The target was the tRNA threonylcarbamoyladenosine biosynthesis protein TsaE from Granulicatella.

Target sequence: MTITIQTTSQEETMKIGELLAKGAFSNSTIILSGDLGAGKTTFTKGFALGLDITRVIKSPTYTLIREYTKGRLPLFHMDMYRIEESGGASEIGLEEYFHREGVVMVEWANFIEEELPMNRLIISIEQTSLTTRTITLDAIGEEYEKWLNQFEGWWTNERES

Starting minibinder: MRLSRADREILRFLLRLAGVPDEQVDAVADRELERLLADPRYSLDPDERVELLGRHMFEAYRRLGLPSDHRMTREEDDEMDAAVAAAQ

A model of the two together, with the target as the first chain:
């Protein structure tokens, strides 16, 4: 199941993240992709708001993994950009996160494809102008399709308000 | 420039974590800062700057033959933030 949304501001990107988080479930995995400046951090800030996370959200590029354990569900935010070798993910203990209660959000996941669950939500953010983005949400697996269907209903209602 | 001073301290901290000796860290950090500031993607947005800086550090690790798989602990992240704040 795939949904494509056009946005015109950072506020809309943040709202999408917030609404999506309402349907988030334990042991879920999000693949978040987009180039520098596409809006990945803006989306993640919205998602964290929807989980009632009050800590400041920071990019995980230096730290590799950031854990946010206070909120409706834990959020484990990862950036795999600097993982070049097959096997590097196992040395840093990534597999355990996919089995913990919470949501795993992974940036640059192509470097750890072998470690990823088969079922997941894929979110791509593409900058189309200075202020506009195309956000594509692709659900793989029944639970993720249900999640994406709930989100579509909430987003439709948000736009009609 | 306040932004470049903070970026320099982050570069210094990350280079030390990767194993650059104290006597070399300033010279290496200054070279990497020059590369960062010359990058046309360099931005005033703090989140974009952090991501770009991370990409520059990864390339520096490769050039210098340094390990790139260190997972920063929460304590190390807090120490970095404190060092950056103290340098301002």
């Amino acid at each position: 199941m795939t949904i494509t949304i056009q946005t015109t501001s950072q506020e809309e990107t943040m709202k999408i993240g917030e609404l999506l988080a309402k349907g988030a479930f334990s042991n879920s995995t999000i693949i978040l992709s987009g180039d520098l400046g596409a809006g990945k951090t803006t989306f993640t800030k919205g998602f964290a708001l929807g989980l009632d996370i009050t800590r400041v959200i920071k990019s995980p590029t230096y730290t590799l993994i950031r854990e946010y354990t206070k909120g409706r569900l834990p959020l484990f935010h990862m950036d795999m950009y600097r993982i070049e070798e097959s096997g590097g993910a196992s040395e840093i203990g990534l597999e355990e996160y996919f089995h913990r209660e919470g949501v795993v959000m992974v940036e640059w996941a192509n470097f750890i494809e072998e470690e990823l669950p088969m079922n997941r939500l894929i979110i791509s953010i593409e900058q189309t102008s200075l202020t506009t983005r195309t956000i594509t949400l692709d659900a793989i697996g029944e639970e993720y399709e249900k999640w994406l269907n709930q989100f579509e209903g909430w987003w439709t209602n948000e736009r009609e308000s | 420039m306040r932004l470049s001073r903070a970026d320099r301290e982050i570069l210094r901290f990350l280079l030390r974590l990767a194993g650059v000796p104290d006597e070399q860290v300033d010279a290496v950090a200054d070279r990497e800062l020059e590369r960062l500031l010359a990058d046309p993607r360099y931005s005033l947005d703090p989140d974009e700057r952090v991501e770009l800086l991370g990409r520059h550090m990864f390339e520096a690790y490769r050039r210098l033959g340094l390990p790139s798989d260190h997972r920063m602990t929460r304590e190390e992240d807090d120490e970095m933030d404190a060092a950056v704040a103290a340098a301002q």

All structures and binding effects here were computed rather than measured, and may be mistaken.

## Step 1: Arg74Leu + Asp77Leu

In the binder's fourth helix, Arg74 sat near the target's like-charged Arg55, while Asp77 touched target Thr63 and formed a salt bridge with Arg66. Predicted affinity decreased, and no reliable binding pose emerged. Losing the bridge may have outweighed any relief from repulsion.

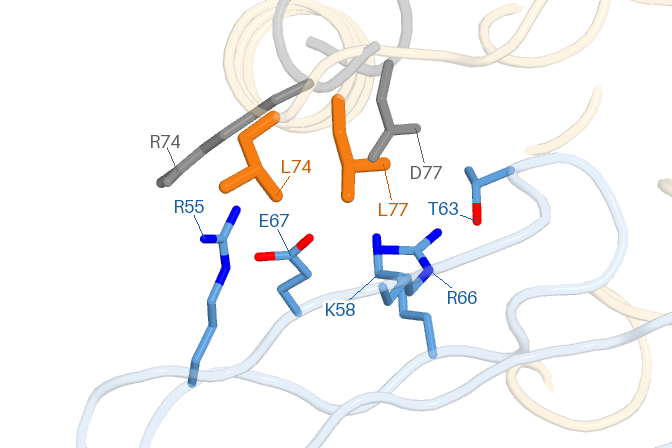
Asp77Leu and Arg74Leu near target Arg55 and Arg66, with old side chains gray, new ones orange and target residues blue. The close-ups each come from a single predicted structure, whose polar contacts are dashed; the description keeps to bonds found in a majority of the models.

## Step 2: Leu14Phe + Glu51Gln + Leu53Ile + Arg62Tyr

Both leucines rested against target Tyr62, while Glu51 and Arg62, on the third helix, paired with target Lys40 and Glu84 respectively. The variant scored below the baseline, still the starting design. Its placement was uncertain, possibly because both charge pairs were removed.

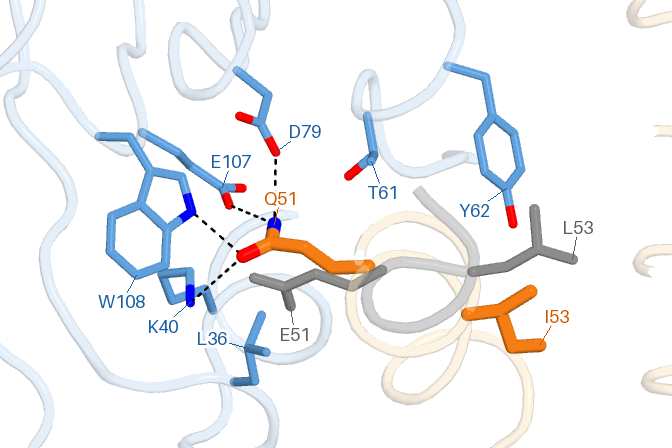
Glu51Gln and Leu53Ile with target Lys40 and Tyr62.

## Step 3: Arg55Pro + Phe58His + Met72Arg + Asp77Glu

Binder Arg55 and Phe58 shared target Tyr81; Met72 and Asp77 met target Thr63, with Asp77 also bridging to Arg66. Computed binding went down sharply, leaving no dependable pose. Proline may have disrupted the third helix, though its effect was not isolated.

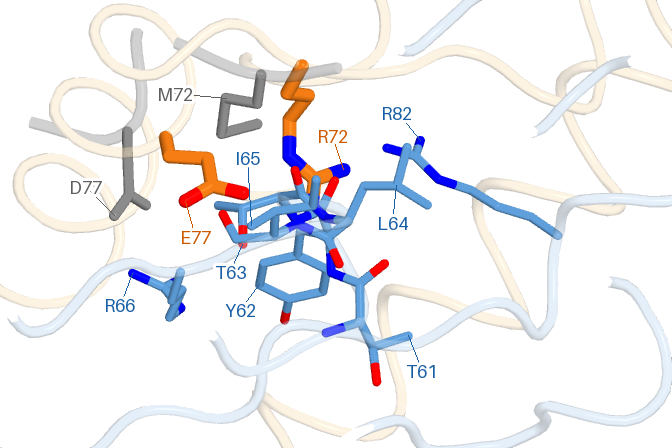
Asp77Glu and Met72Arg, overlaid on the baseline pose, near target Thr63 and Arg66.

## Step 4: Glu51Leu + Met72Asn

Glu51 bridged to target Lys40 but also lay near the acidic Asp79 and Glu107. Met72, in a binder loop, touched target Thr63. The modelled interface deteriorated badly and became poorly defined. Perhaps Glu51's charge was useful despite its acidic neighbours.

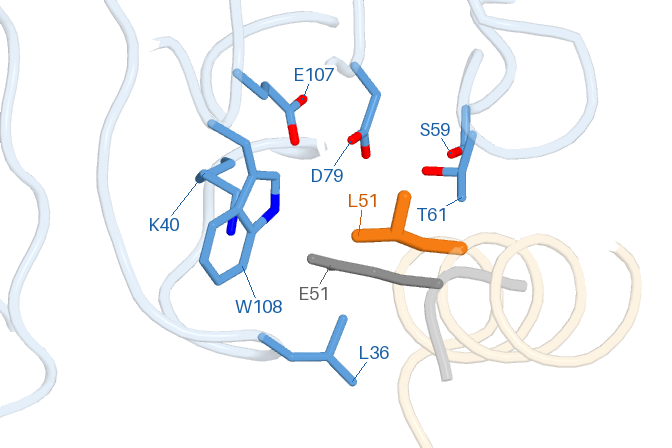
Glu51Leu among target Lys40, Asp79 and Glu107.

## Step 5: Glu51Asn + Gly54Ala

Glu51 contacted target Leu36 and Lys40; a turn along the helix, Gly54 grazed target Thr61 and Tyr62. This pair scored far below the baseline and could not be placed confidently. Asparagine cannot form a salt bridge, and alanine may have crowded a close approach.

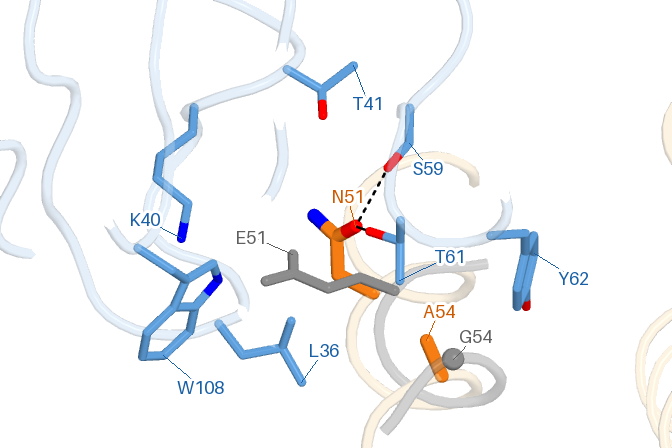
Glu51Asn and Gly54Ala facing target Lys40, Thr61 and Tyr62.

## Step 6: Leu53Tyr + Phe58Trp + Arg62Gln + His70Tyr

Leu53 touched target Tyr62, and Phe58 lay against target Tyr81, Arg82 and Glu84. Arg62 paired with that glutamate, and His70's backbone hydrogen-bonded to target Arg82. Predicted affinity hardly changed, so the baseline stayed.

Trp58 retained Arg82 and Tyr70 kept the backbone bond, but Tyr53 made little contact and Gln62 nothing steady. New hydrogen bonds from binder Glu48 to target Thr42 may have offset the losses.

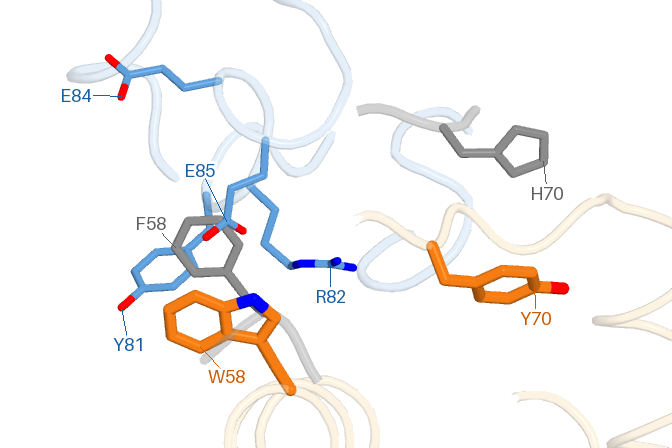
Phe58Trp and His70Tyr beside target Tyr81 and Arg82.

## Step 7: Glu51Ile + Met72Leu + Arg74Trp + Asp77Gln

Glu51 and Asp77 paired with target Lys40 and Arg66, Met72 touched target Thr63, and Arg74 neighboured target Arg55. The mutations were predicted to diminish binding greatly. No convincing pose remained, plausibly because both acids became neutral.

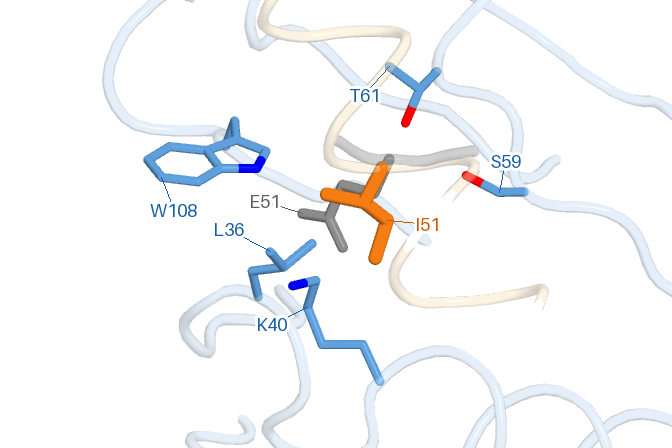
Glu51Ile, overlaid on the baseline pose, near target Leu36 and Lys40.

## Step 8: Arg41His + Glu48Asn + Arg62Val + Asp81Asn

Arg41 and Glu48 met a target loop at Leu36 and Gly37, while Arg62 and Asp81 bridged to target Glu84 and Lys58. Predicted affinity decreased steeply. With the complex unresolved, the loss could not be traced to any one removed charge.

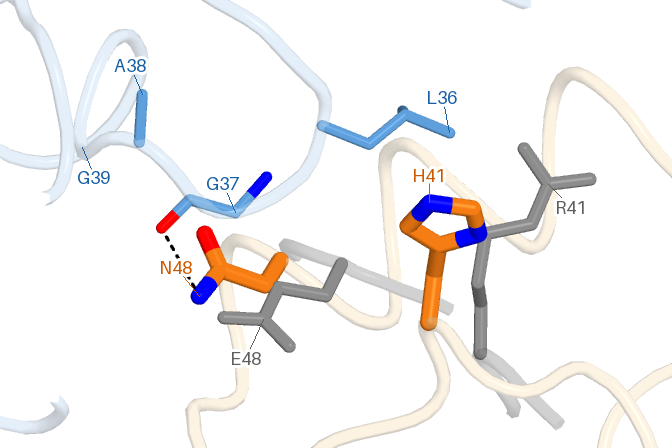
Glu48Asn and Arg41His along target Leu36 to Gly39.

## Step 9: Phe58Tyr + Arg71Ile

Phe58 touched target Tyr81, Arg82 and Glu84. The binder's loop residue Arg71 contacted target Ile65 and Tyr97 and paired with Glu67. Computed binding went up, making this the new baseline.

Tyr58 kept target Tyr81 and Arg82 and hydrogen-bonded to Glu85. Ile71 nestled against target Leu64, Ile65 and Ile92, and binder Met72 gained a backbone-to-backbone bond with target Thr63. The added hydroxyl, the nonpolar packing or both probably outweighed the lost salt bridge.

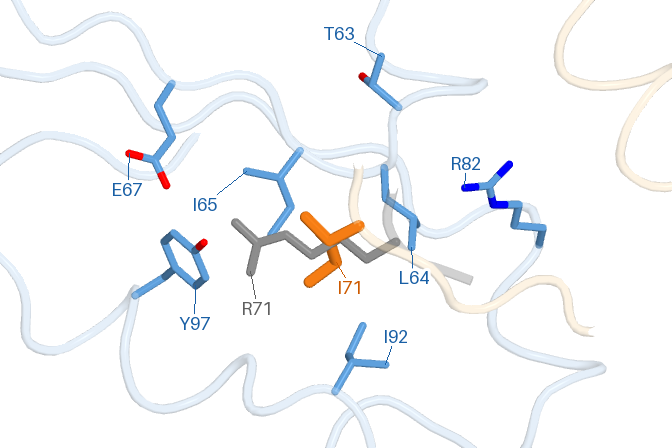
Arg71Ile among target Leu64, Ile65, Glu67 and Ile92.

## Step 10: Gly54Ala + Met80Pro

Gly54 skimmed target Thr61 and Tyr62, and Met80 leaned on the same tyrosine. The variant scored far below the new baseline, with no settled pose. Crowding by alanine or distortion of the fourth helix by proline could explain this.

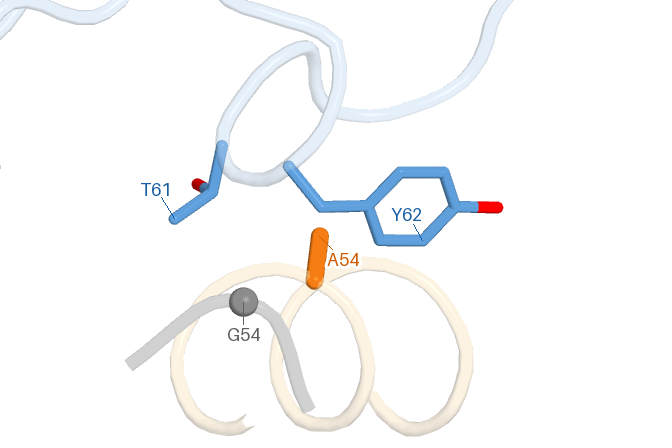
Gly54Ala, overlaid on the baseline pose, beside target Thr61 and Tyr62.

## Step 11: Leu44Ala + Pro46Arg + Leu52Phe + Leu53Val

Leu44 and Pro46 had no consistent target partner; Leu52 and Leu53 touched target Leu36 and Tyr62 respectively. Together the mutations were predicted to boost binding, and all were carried forward.

Ala44 and Arg46 remained unengaged, and Phe52 and Val53 only brushed their partners. However, binder Asp45 gained a hydrogen bond to target Gln10, and Glu48 one to the backbone of target Gly39, suggesting an indirect benefit from how the helix sat.

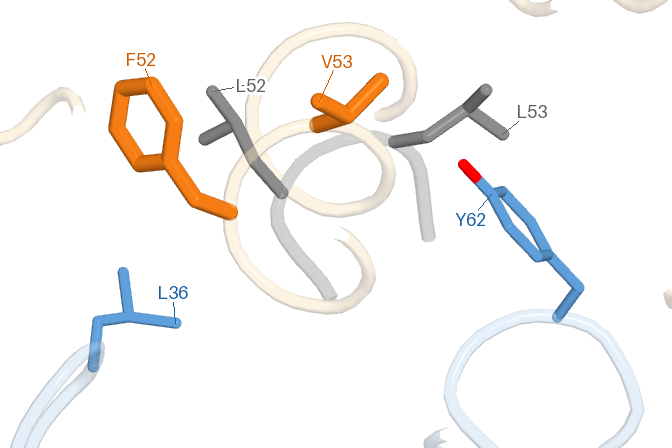
Leu52Phe and Leu53Val with target Leu36 and Tyr62.

## Step 12: Ile10Ala + Arg62Thr

By now Ile10, in the first helix, scarcely reached target Tyr62, and Arg62 paired with target Glu85. The modelled interface improved, and this variant became the baseline. Neither new residue held a steady contact, though binder Asp81 gained packing against target Lys58. The contacts did not clearly explain the gain.

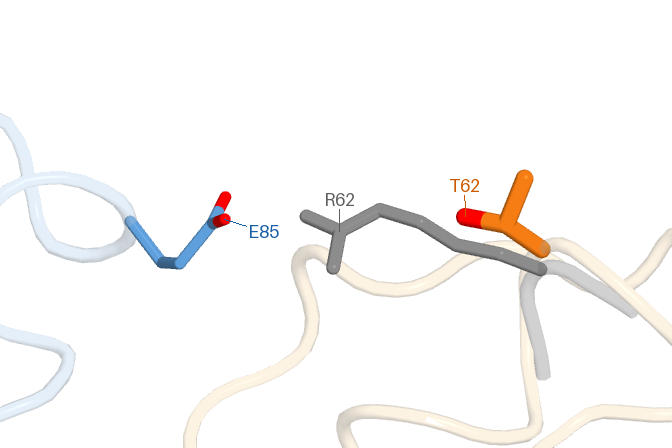
Arg62Thr near target Glu85.

## Step 13: Asp45His + Gly54Ile + Arg55Leu + Met72Ile

Asp45 hydrogen-bonded to target Gln10, the backbones of Gly54 and Met72 bonded to target Tyr62, and binder Arg55 touched target Leu36 and Tyr81. Computed binding went far down, and the pose became unreliable. Isoleucine probably needed more room than position 54 offered, although the other mutations could have contributed.

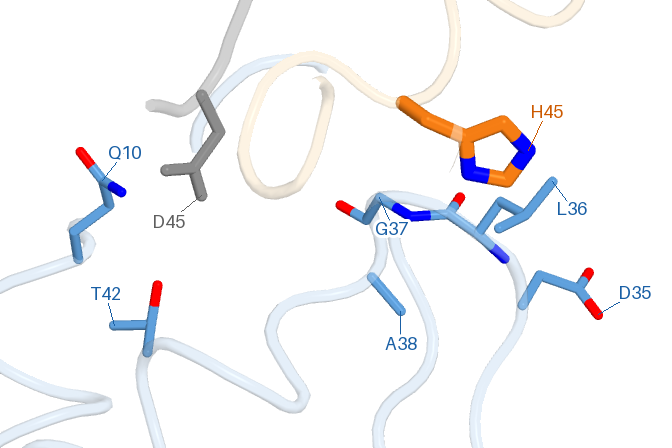
Asp45His, overlaid on the baseline pose, near target Gln10.

## Step 14: Asp47Ile + Glu51Ala

These third-helix acids formed salt bridges with target Lys45 and Lys40 respectively, and Glu51 also hydrogen-bonded to target Trp108. A large decrease in predicted affinity followed, without a trustworthy pose. The nonpolar replacements presumably left both lysines without binder partners.

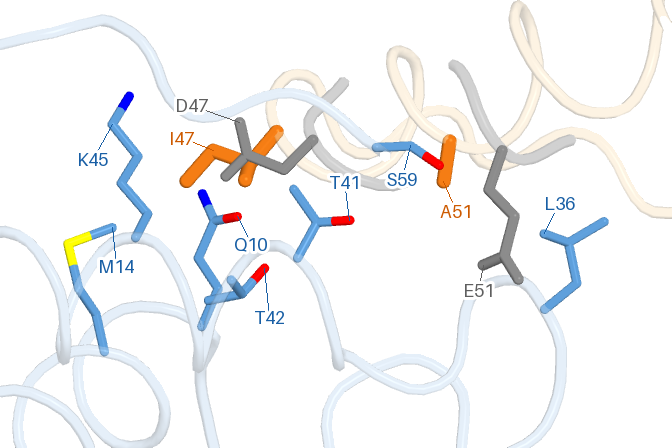
Glu51Ala and Asp47Ile near target Leu36, Thr41 and Lys45.

## Step 15: Asp47Glu + Glu51Ala + Phe52His + Arg55Gly

Asp47 and Glu51 held those same lysines, while binder Phe52 and Arg55 lay against target Leu36. The modelled interface deteriorated severely, its geometry uncertain. Keeping an acid at 47 apparently could not compensate for the other changes, including a glycine that may have loosened the helix.

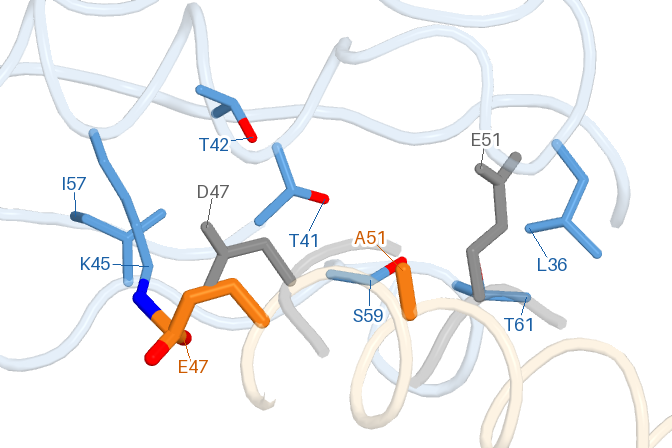
Glu51Ala and Asp47Glu beside target Leu36 and Lys45.

## Step 16: Glu51Met + Val53Asp + Tyr58Asp + Met80Glu

Glu51 paired with target Lys40, and Tyr58 bonded to target Glu85. Met80 and, faintly, Val53 touched target Tyr62. The result scored far below the baseline and lacked a credible pose. Besides the loss of Glu51's charge, the new acids probably suited neither the tyrosine ring nor Glu85.

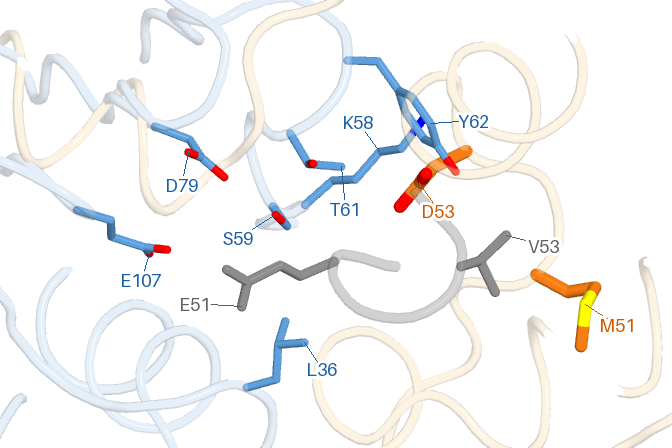
Glu51Met and Val53Asp, overlaid on the baseline pose, near target Leu36 and Tyr62.

## Step 17: Glu48Met + Val50Ala + Ile71Trp + Met80Val

Glu48 hydrogen-bonded to the target backbone from Lys40 to Thr42. Val50 and Met80 touched target Tyr62, and Ile71 sat among target residues including Leu64 and Arg82. This set was predicted to diminish binding strongly, with no clear placement. Methionine likely could not replace glutamate's bonds, and the size changes may have spoiled packing.

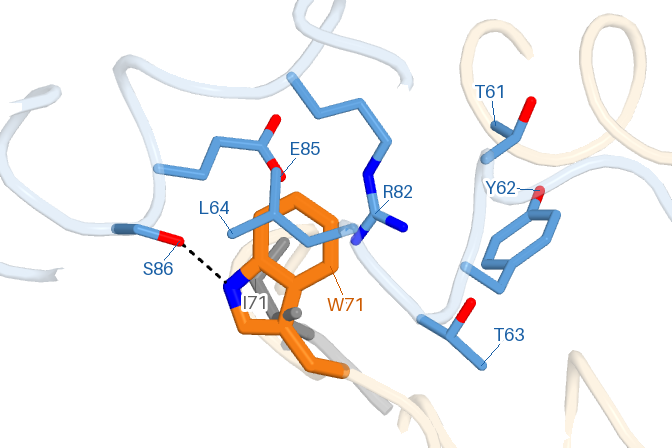
Ile71Trp among target Thr63, Leu64, Arg82 and Glu85.

## Step 18: Glu51Tyr + Gly54Ile + Arg55Ile + Asp77Gln

Glu51 bridged to target Lys40, and Asp77 to target Lys58 and Arg66. Gly54 bonded to target Tyr62, while binder Arg55 touched target Leu36 and Tyr81. Computed binding went down markedly, leaving the pose in doubt. Lost charge pairs and added bulk were both plausible causes.

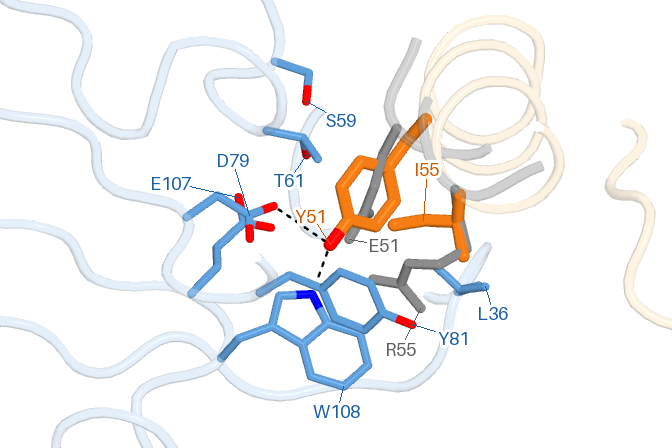
Glu51Tyr and Arg55Ile near target Leu36, Tyr81 and Trp108.

## The resulting design

The best design came from step 12 and scored far above the start. It carried Ile10Ala + Leu44Ala + Pro46Arg + Leu52Phe + Leu53Val + Phe58Tyr + Arg62Thr + Arg71Ile, and its interface was predicted with confidence.

Final sequence: MRLSRADREALRFLLRLAGVPDEQVDAVADRELERLLADPRYSADRDERVEFVGRHMYEAYTRLGLPSDHIMTREEDDEMDAAVAAAQ

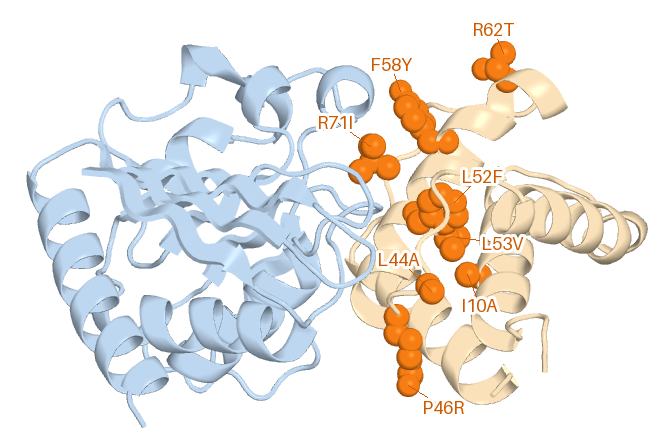
The final complex, with the target pale blue, the binder pale orange and mutated side chains as orange spheres.

Because mutations always came in groups, preferences at single positions remained inferences. The predictions favored acids at binder positions 47, 51, 77 and 81, facing target Lys45, Lys40, Arg66 and Lys58, and a glutamate at 48 for the target backbone at Lys40 to Thr42. They also favored nonpolar side chains at binder positions 14, 50, 72 and 80 around target Tyr62, with glycine at 54. Tyrosine at binder position 58 and isoleucine at 71 together suited the patch around target Arg82 and Glu85, while binder position 62 needed no salt bridge.

The changes to avoid, by these predictions, were replacing binder Glu51 or Asp77, enlarging Gly54, and putting proline at helical contact positions: every variant that did so scored below its baseline.